# Mutating an antibody Fv against a Deinococcus N-acetyltransferase domain protein

The most distinctive residue of this site was a loop arginine, flanked in the starting model by aspartates from the antibody. It belonged to an N-acetyltransferase domain-containing protein from Deinococcus, shown here as what may be a single domain. All structures and outcomes below were computed, and none was checked by experiment.

Target: MYVGFLASTQGGEVVAGAGLLVLEWGPSRGDPQPYRARVVNIWTHPDWRRQGLAREGVLACLDAARQRGVTRLSLGTTAAAQGLYASLGFRGSATEMTLVL

Starting Fv: VH: DVQLQESGPSLVKPSQTLSLTCSVTGDGNTLSAWSWIRKFPGNRLEYMGYVRFNGGTDYNPSLKSRISITRDTSKNQYYLDLNSVTTEDTATYYCANTLGQYWGQGTLVTVSA VL: DIVLTQSPATLSVTPGNSVSLSCRASQSVDDYLHWYQQKSHESPRLLIKYATDRMSGIPSRFSGSGSGTDFTLSINSVETEDFGMYFCQQNLSYPFTFGGGTKLEIK

Structure prediction before any mutation:
Amino acid sequence: MYVGFLASTQGGEVVAGAGLLVLEWGPSRGDPQPYRARVVNIWTHPDWRRQGLAREGVLACLDAARQRGVTRLSLGTTAAAQGLYASLGFRGSATEMTLVL
Amino acid sequence: DVQLQESGPSLVKPSQTLSLTCSVTGDGNTLSAWSWIRKFPGNRLEYMGYVRFNGGTDYNPSLKSRISITRDTSKNQYYLDLNSVTTEDTATYYCANTLGQYWGQGTLVTVSA
Amino acid sequence: DIVLTQSPATLSVTPGNSVSLSCRASQSVDDYLHWYQQKSHESPRLLIKYATDRMSGIPSRFSGSGSGTDFTLSINSVETEDFGMYFCQQNLSYPFTFGGGTKLEIK
């Protein structure tokens, strides 16, 4: 399931976005609820950067996850954004592996 | 061009609720979160909280049990309610967008018996 | 809460001279550090966003530098209109916080 958030100017131009992907993960040790979420598609139009829109997009995703009872979220980050996401409570992980086919 | 204006009482008695309105006019940045900030006597600024464009709120933990920030987007108005005030809440109250590009002129609120 | 410590508390300067105002954060705020000017009976005015980005309409004699925990606002050739209070503010970690301010006054 995907939930998207868009930020638009009064004239209707879309300038920022964020998405929440809710995944059926199955229950895990210490967490019986079966869902996890991933914050995806965080973007800001270049002319609108450094106005706090990325923070607000991630916060909207956190609000949506809480409303659904989801307690575990992840995202991918750039080096430049790590401080922001850490301030929101995200922690890095050394255990994720990826494969390109 | 965006303009912000605070309105509300200038004098409030202790234990009452302080209620202020921020009116936003002009071709504004509707993407900003709208904030309340106060300046105490002695030039100390405190960030009280804000309402996000999706309606979610963040409050300064020092005020969490007493503060409410709400909005009426059809009127482009943003409201501050601060419950159970004391003389320590005497300050100049400002509304602003979260990045601080636009500020209201500020309104002095005195809490006195 | 992230504490921002501004120094000096008061800075007396003769117009035409240059000054530097310091803001030190209790933990890293990356570049999420902003500078405001507030003159008597006026609202705060944003001068510099994100440590170094001068706002439109702000004179080029104002510049910001630093990252992490140590930040500087520089005013080259101070003019009489520059006297007033200067505040730093961080918006990396909630609650957002302000420094205690530096008063820039005529010597």
């Amino acid at each position: 399931m995907y939930v998207g958030f868009l930020a638009s100017t009064q004239g209707g131009e879309v300038v920022a976005g964020a998405g929440l992907l809710v995944l059926e993960w199955g229950p895990s040790r210490g967490d019986p609820q079966p869902y996890r979420a991933r914050v995806v598609n965080i973007w800001t139009h270049p002319d609108w950067r450094r106005q706090g829109l990325a923070r607000e997009g991630v916060l909207a995703c956190l609000d949506a996850a809480r409303q659904r009872g989801v307690t575990r979220l992840s995202l991918g980050t750039t080096a430049a954004a790590q401080g922001l996401y850490a301030s929101l409570g995200f922690r890095g992980s050394a255990t994720e592996m990826t494969l390109v086919l | 061009d965006v303009q912000l204006q605070e309105s509300g009482p200038s004098l409030v008695k202790p234990s009452q609720t302080l209620s202020l309105t921020c009116s936003v006019t002009g071709d504004g940045n509707t993407l900003s979160a709208w904030s309340w900030i106060r300046k105490f006597p002695g030039n100390r600024l405190e960030y009280m909280g804000y309402v996000r464009f999706n309606g979610g709120t963040d409050y300064n933990p020092s005020l969490k049990s007493r503060i409410s920030i709400t909005r009426d987007t059809s009127k482009n108005q943003y409201y501050l309610d601060l419950n159970s005030v004391t003389t320590e809440d005497t300050a100049t109250y400002y509304c602003a967008n979260t990045l601080g590009q636009y500020w209201g002129q500020g309104t002095l609120v005195t809490v006195s018996a | 809460d992230i504490v921002l410590t501004q120094s000096p508390a008061t800075l007396s300067v003769t117009p035409g001279n240059s000054v530097s105002l310091s803001c030190r954060a209790s933990q890293s705020v990356d570049d999420y550090l902003h500078w405001y000017q507030q003159k008597s009976h006026e609202s705060p005015r944003l001068l510099i966003k994100y440590a170094t980005d001068r706002m439109s309409g702000i004179p080029s004699r104002f510049s910001g530098s630093g990252s992490g925990t140590d930040f500087t606002l520089s005013i080259n050739s101070v003019e009489t209109e520059d006297f007033g209070m200067y505040f730093c503010q961080q918006n990396l970690s909630y609650p957002f916080t302000f420094g205690g301010g530096t008063k820039l006054e005529i010597k």

Antibody residues are labelled VH or VL and numbered sequentially along each chain, without an antibody numbering scheme. Each candidate was built on, and compared with, the best design so far.

## VL D31W

The VL D31W variant showed reduced predicted binding and was dropped. In CDR-L1, VL D31 had formed a salt bridge with target R50. Tryptophan is bulky and cannot supply that charge, a plausible cause, although the candidate had no reliable pose to inspect.

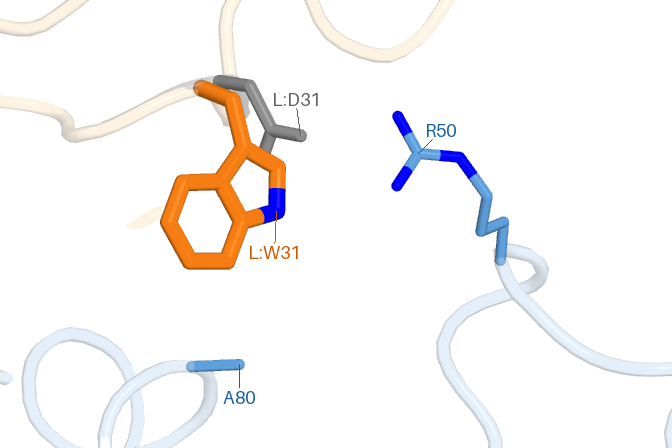
VL D31W near target R50 and A80, with the old side chain in gray, the new one in orange and target residues in blue. Each close-up shows one of several predicted models, with close polar atoms joined by dashes; the discussion ignores those that don't recur across predictions.

## VH G28V

The outcome of VH G28V was a more stable modelled complex, and the mutation was kept. This CDR-H1 glycine had grazed target Q10, and valine only grazed target S8, so direct contact explained little. Nearby, however, VH T30 gained a hydrogen bond to the backbone of target L6. Replacing a flexible glycine may have settled the loop.

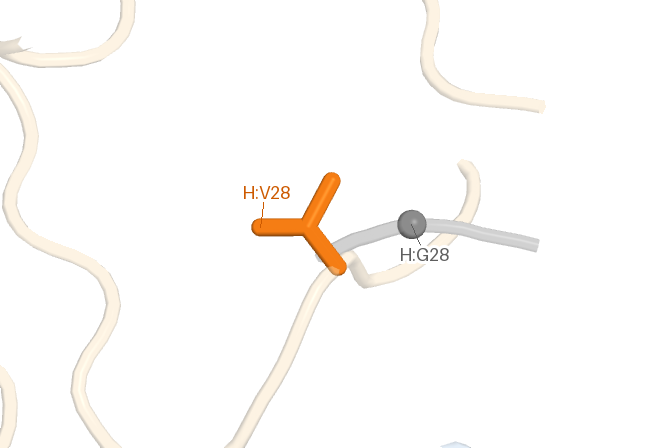
VH G28V, with the earlier binder laid onto the new pose and no target residue near enough to draw.

## VH V28N and VL D53W

VH V28N with VL D53W appeared highly detrimental to predicted binding and was discarded. VH V28 had only brushed target S8, whereas VL D53 in CDR-L2 had a salt bridge to target R50. Losing that bridge seemed the likelier cause, but the pose was uncertain and neither mutation was tried alone.

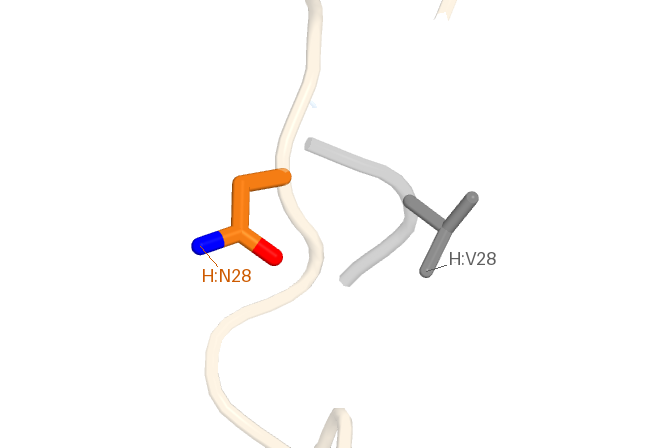
VH V28N laid onto the earlier design's pose, with no target residue near enough to draw.

## VH R52N and VL F96L

After VH R52N and VL F96L, expected affinity fell far below that of the best design so far. VH R52 in CDR-H2 had lain against target E56 and L59 and paired with target D63, despite the like charge of target R66 nearby. VL F96 in CDR-L3 had rested on target R55. The smaller, neutral replacements probably gave up charge pairing and packing, though no dependable pose confirmed it.

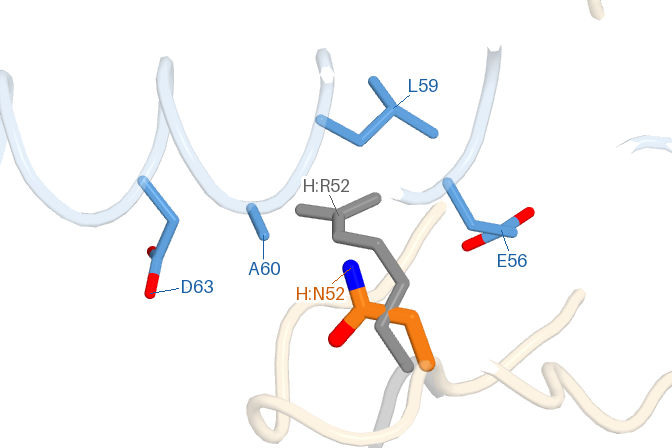
VH R52N with target E56, L59, A60 and D63.

## VL Y50F and VL D53F

What VL Y50F and VL D53F did, basically, was cut predicted binding sharply. VL Y50 in CDR-L2 had packed against target R50, made a backbone hydrogen bond with it, and bonded to the backbone of target G52. The phenylalanines removed both its hydroxyl and the VL D53 charge that paired with target R50. Either loss could have mattered, and the candidate could not be placed with confidence.

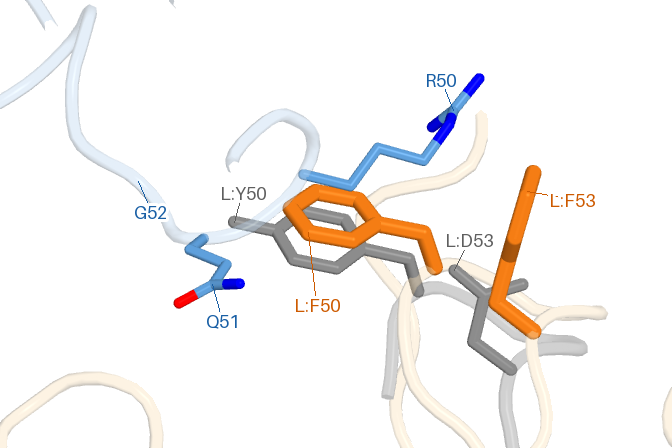
VL Y50F and VL D53F with target R50, Q51 and G52.

## VL T52Y and VL L92T

The variant with VL T52Y and VL L92T showed much weaker computed binding. VL T52 had made no consistent contact, while VL L92 in CDR-L3 had packed against target L84 and S87 and used its backbone to bond with target R55 and S87. Threonine might have disturbed that backbone, or tyrosine might have crowded CDR-L2. Without a trustworthy pose, the cause stayed open.

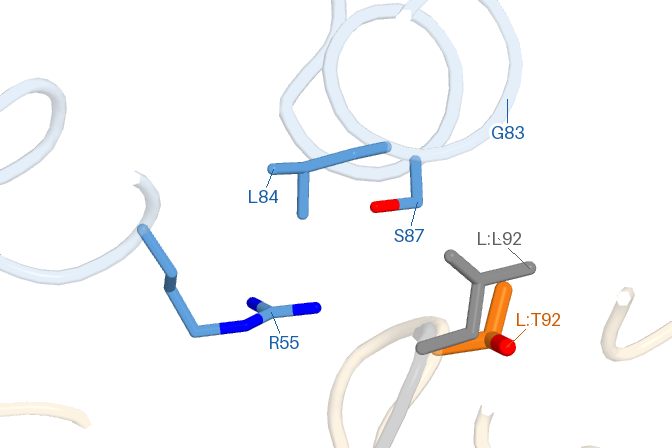
VL L92T laid onto the earlier design's pose, with target R55, G83, L84 and S87.

## VL D31E

VL D31E left the predicted stability of the complex about unchanged, so aspartate stayed. Glutamate preserved the salt bridge to target R50, and elsewhere VH Y50 picked up packing against target E56. Set beside the tryptophan result, this suggested that negative charge mattered more here than exact length.

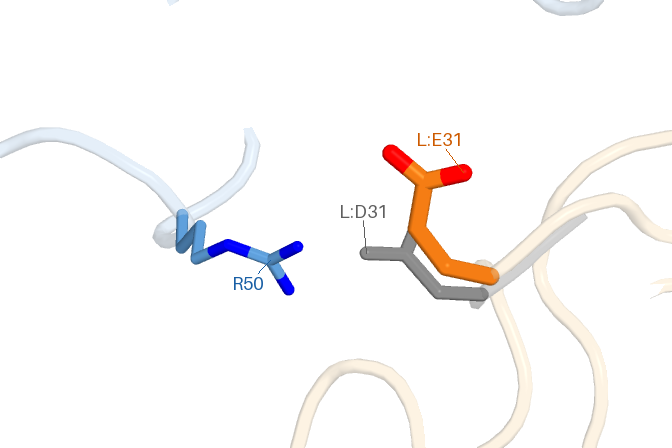
VL D31E with target R50.

## VH L31R and VH D58Y

VH L31R with VH D58Y appeared very damaging to modelled binding. VH L31 in CDR-H1 had rested on target A7, and VH D58 in CDR-H2 had scarcely reached target L59. Arginine may have been costly to bury against a nonpolar strand residue, but no convincing pose emerged and the mutations were not separated.

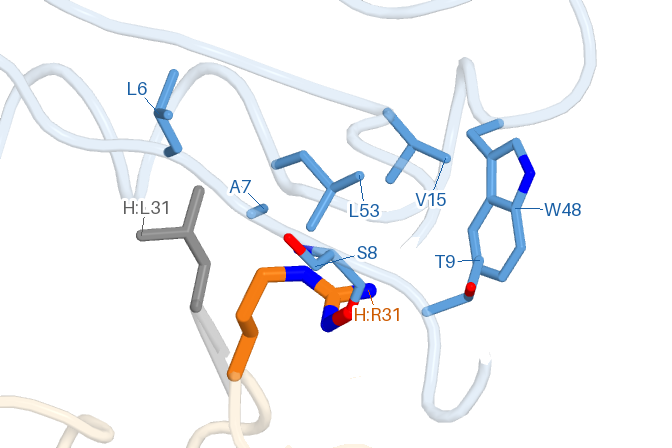
VH L31R with target L6, A7, S8, W48 and L53.

## VL S93Y

After VL S93Y, predicted affinity was about level with the best design so far, and the candidate was not adopted. The CDR-L3 serine had skimmed target R55 and S87, and tyrosine packed against target S87. There was apparently room for a ring but little reward for it.

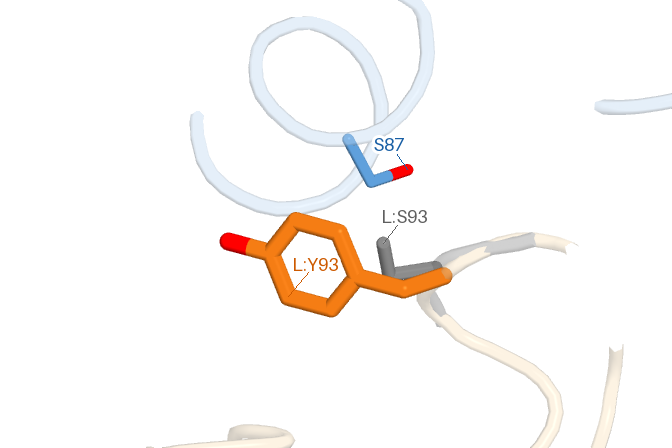
VL S93Y with target S87.

## VH L31Y and VH A33G

What VH L31Y and VH A33G did was boost predicted binding greatly, and both were carried forward. Where leucine had packed only against target A7, tyrosine lay across target F5, L6, A7, L53 and G57 and hydrogen bonded to the backbone of target F5 and A18. Glycine gave up the contact between VH A33 and target E56, while VH V28 came to rest on target W48.

The ring seemed to fill a space between the target's strands and helix. Glycine may have helped the loop adjust, however, so the gain belonged to the pair.

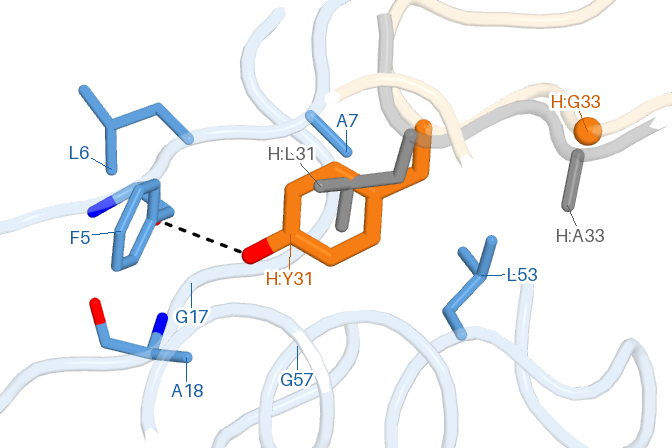
VH L31Y and VH A33G with target F5, L6, A7, G17, A18, L53 and G57.

## VH V28T and VH Q101Y

The variant with VH V28T and VH Q101Y showed greatly reduced predicted binding and was set aside. VH V28 had packed against target W48, and VH Q101 in CDR-H3 had just brushed target Q51. Threonine swaps a valine methyl for a hydroxyl, which may suit an indole neighbor less well. The pose was unresolved, though, and the added tyrosine could also have been responsible.

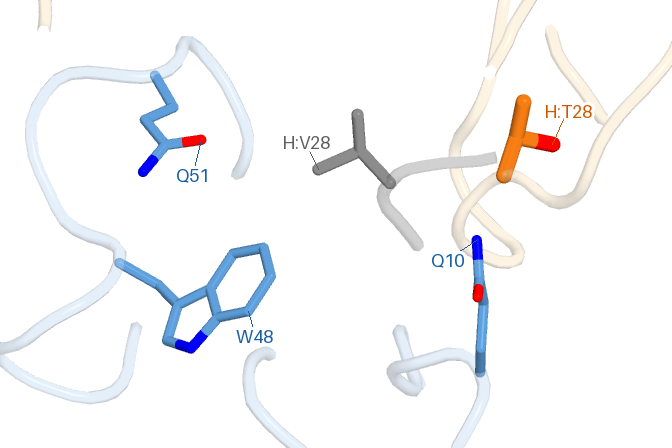
VH V28T with target Q10, W48 and Q51.

## VH Y31W and VL S93Y

The outcome of VH Y31W with VL S93Y was a more stable computed complex, and both were kept. Tryptophan retained the tyrosine's packing and extended it to target A16, G17 and A18, bonding to the backbone of target L6 instead of target F5 and A18. VL Y93 again lay against target S87. The gain came even though VH T30 lost its bond to target L6, VH R52 its packing on target E56, and VH F53 its packing on target F5.

Since VL S93Y alone had been neutral in an earlier background, the broader ring of VH W31 was the probable source.

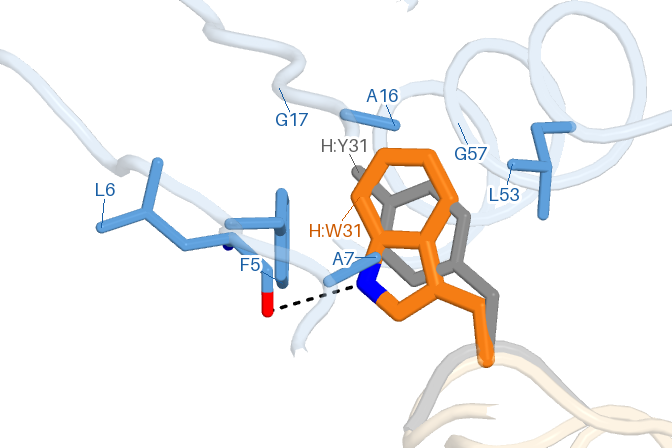
VH Y31W with target F5, L6, A7, A16, G17, L53 and G57.

## VH R52T and VL Y32R

VH R52T with VL Y32R appeared strongly detrimental to expected binding. Threonine still touched target L59 but lost the salt bridge to target D63. Hydrogen bonds from VH Y50 to target E56 and from VH N54 to target D63 also vanished, and new packing around CDR-H2 did not compensate. VL position 32 only grazed target L84 either way, so the lost polar network seemed the likelier cause, though the added VL charge could not be excluded.

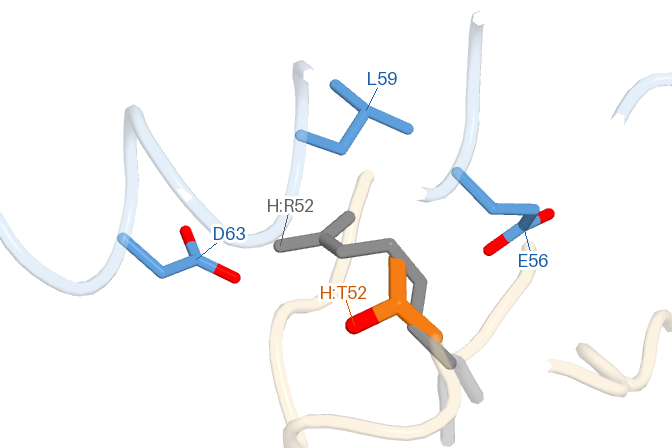
VH R52T with target E56, L59 and D63.

## VL D31K

After VL D31K, the binder showed a large loss in predicted affinity. The salt bridge to target R50 gave way to positive charges side by side, and small shifts around VH R52 did not offset it. Charge complementarity would fit the whole series here: glutamate was tolerated, while neutral tryptophan and positive lysine were not.

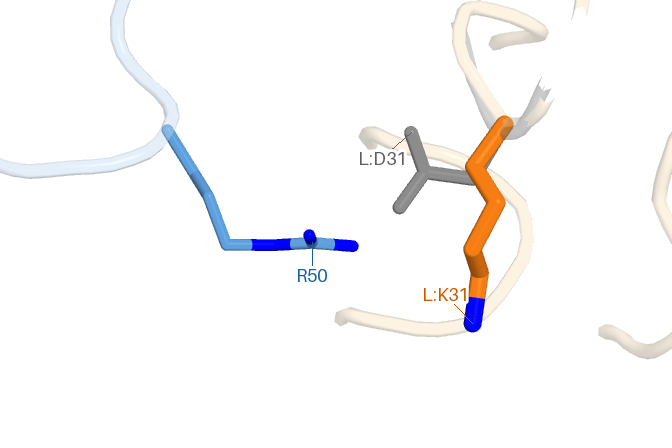
VL D31K with target R50.

## VL Y50D and VL L92S

Basically, VL Y50D and VL L92S reduced modelled binding by a wide margin. Aspartate stayed against target R50 and even formed a salt bridge, but lost the tyrosine's hydrogen bonds with target R50 and G52. Serine kept the backbone bond to target S87 while losing the packing there and the bond to target R55. Neither the extra charge pair nor added CDR-H2 packing seemed to repay those losses.

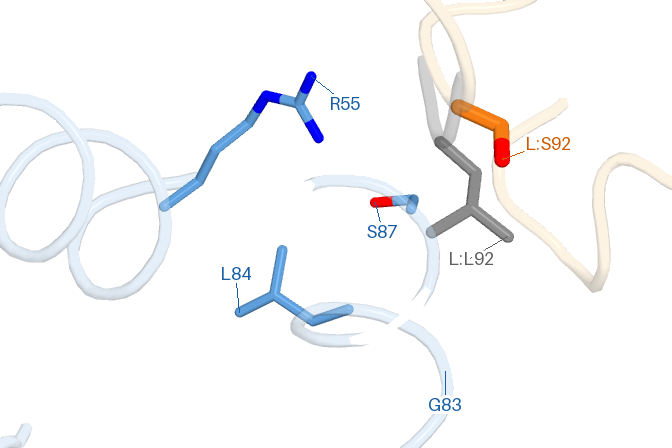
VL L92S with target R55, G83, L84 and S87.

## VH V28T and VH N29A

The variant with VH V28T and VH N29A showed far weaker predicted binding. Both original residues had packed against target W48. Afterwards threonine merely brushed target T9 and Q10, and alanine brushed target S8, T9 and W48. Loosening the hold on that tryptophan probably outweighed new packing by VH Y50 and VH R52 on target E56, though each mutation's share was unknown.

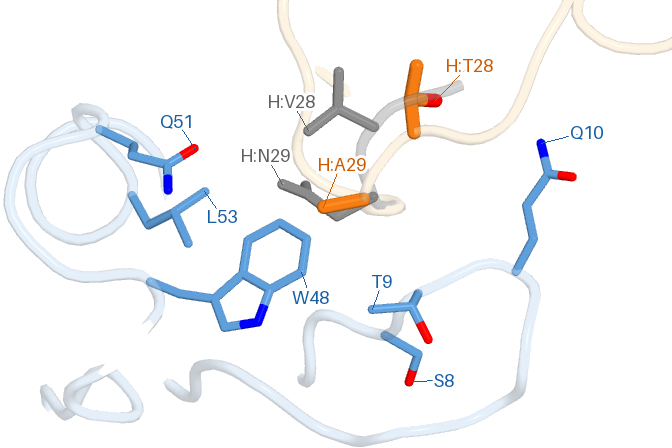
VH V28T and VH N29A with target S8, T9, Q10, W48, Q51 and L53.

## The resulting design and what the target favored

The best design overall carried VH G28V, VH L31W, VH A33G and VL S93Y. Its predicted binding was far better than the start's, and its interface was modelled with confidence.

Final Fv: VH: DVQLQESGPSLVKPSQTLSLTCSVTGDVNTWSGWSWIRKFPGNRLEYMGYVRFNGGTDYNPSLKSRISITRDTSKNQYYLDLNSVTTEDTATYYCANTLGQYWGQGTLVTVSA VL: DIVLTQSPATLSVTPGNSVSLSCRASQSVDDYLHWYQQKSHESPRLLIKYATDRMSGIPSRFSGSGSGTDFTLSINSVETEDFGMYFCQQNLYYPFTFGGGTKLEIK

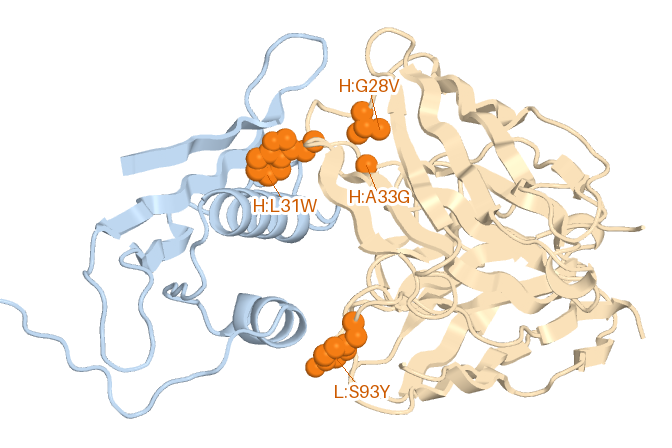
The whole final complex, with the target in pale blue, the binder in pale orange and side chains that differ from the start as orange spheres.

The predictions favored a large aromatic at VH 31, preferably tryptophan, reaching between the target's strands and the helix bearing target L53 and G57. That preference was seen only alongside VH G33. Nearby, they favored VH V28 and VH N29 against target W48.

Around target R50, the preferred arrangement was an acid at VL 31, aspartate at VL 53 and a hydrogen-bonding tyrosine at VL 50. Along the helices, it was VH R52 paired with target D63, VL L92 against target S87, and VL F96 against target R55. Apart from VL 31, these preferences rested on paired mutations and were less certain. VL 93 accepted serine or tyrosine.

The predictions disfavored removing or reversing the negative charges facing target R50, shortening the side chains on the helices, making the contact with target W48 smaller or more polar, and trading established hydrogen bonds and packing for another salt bridge.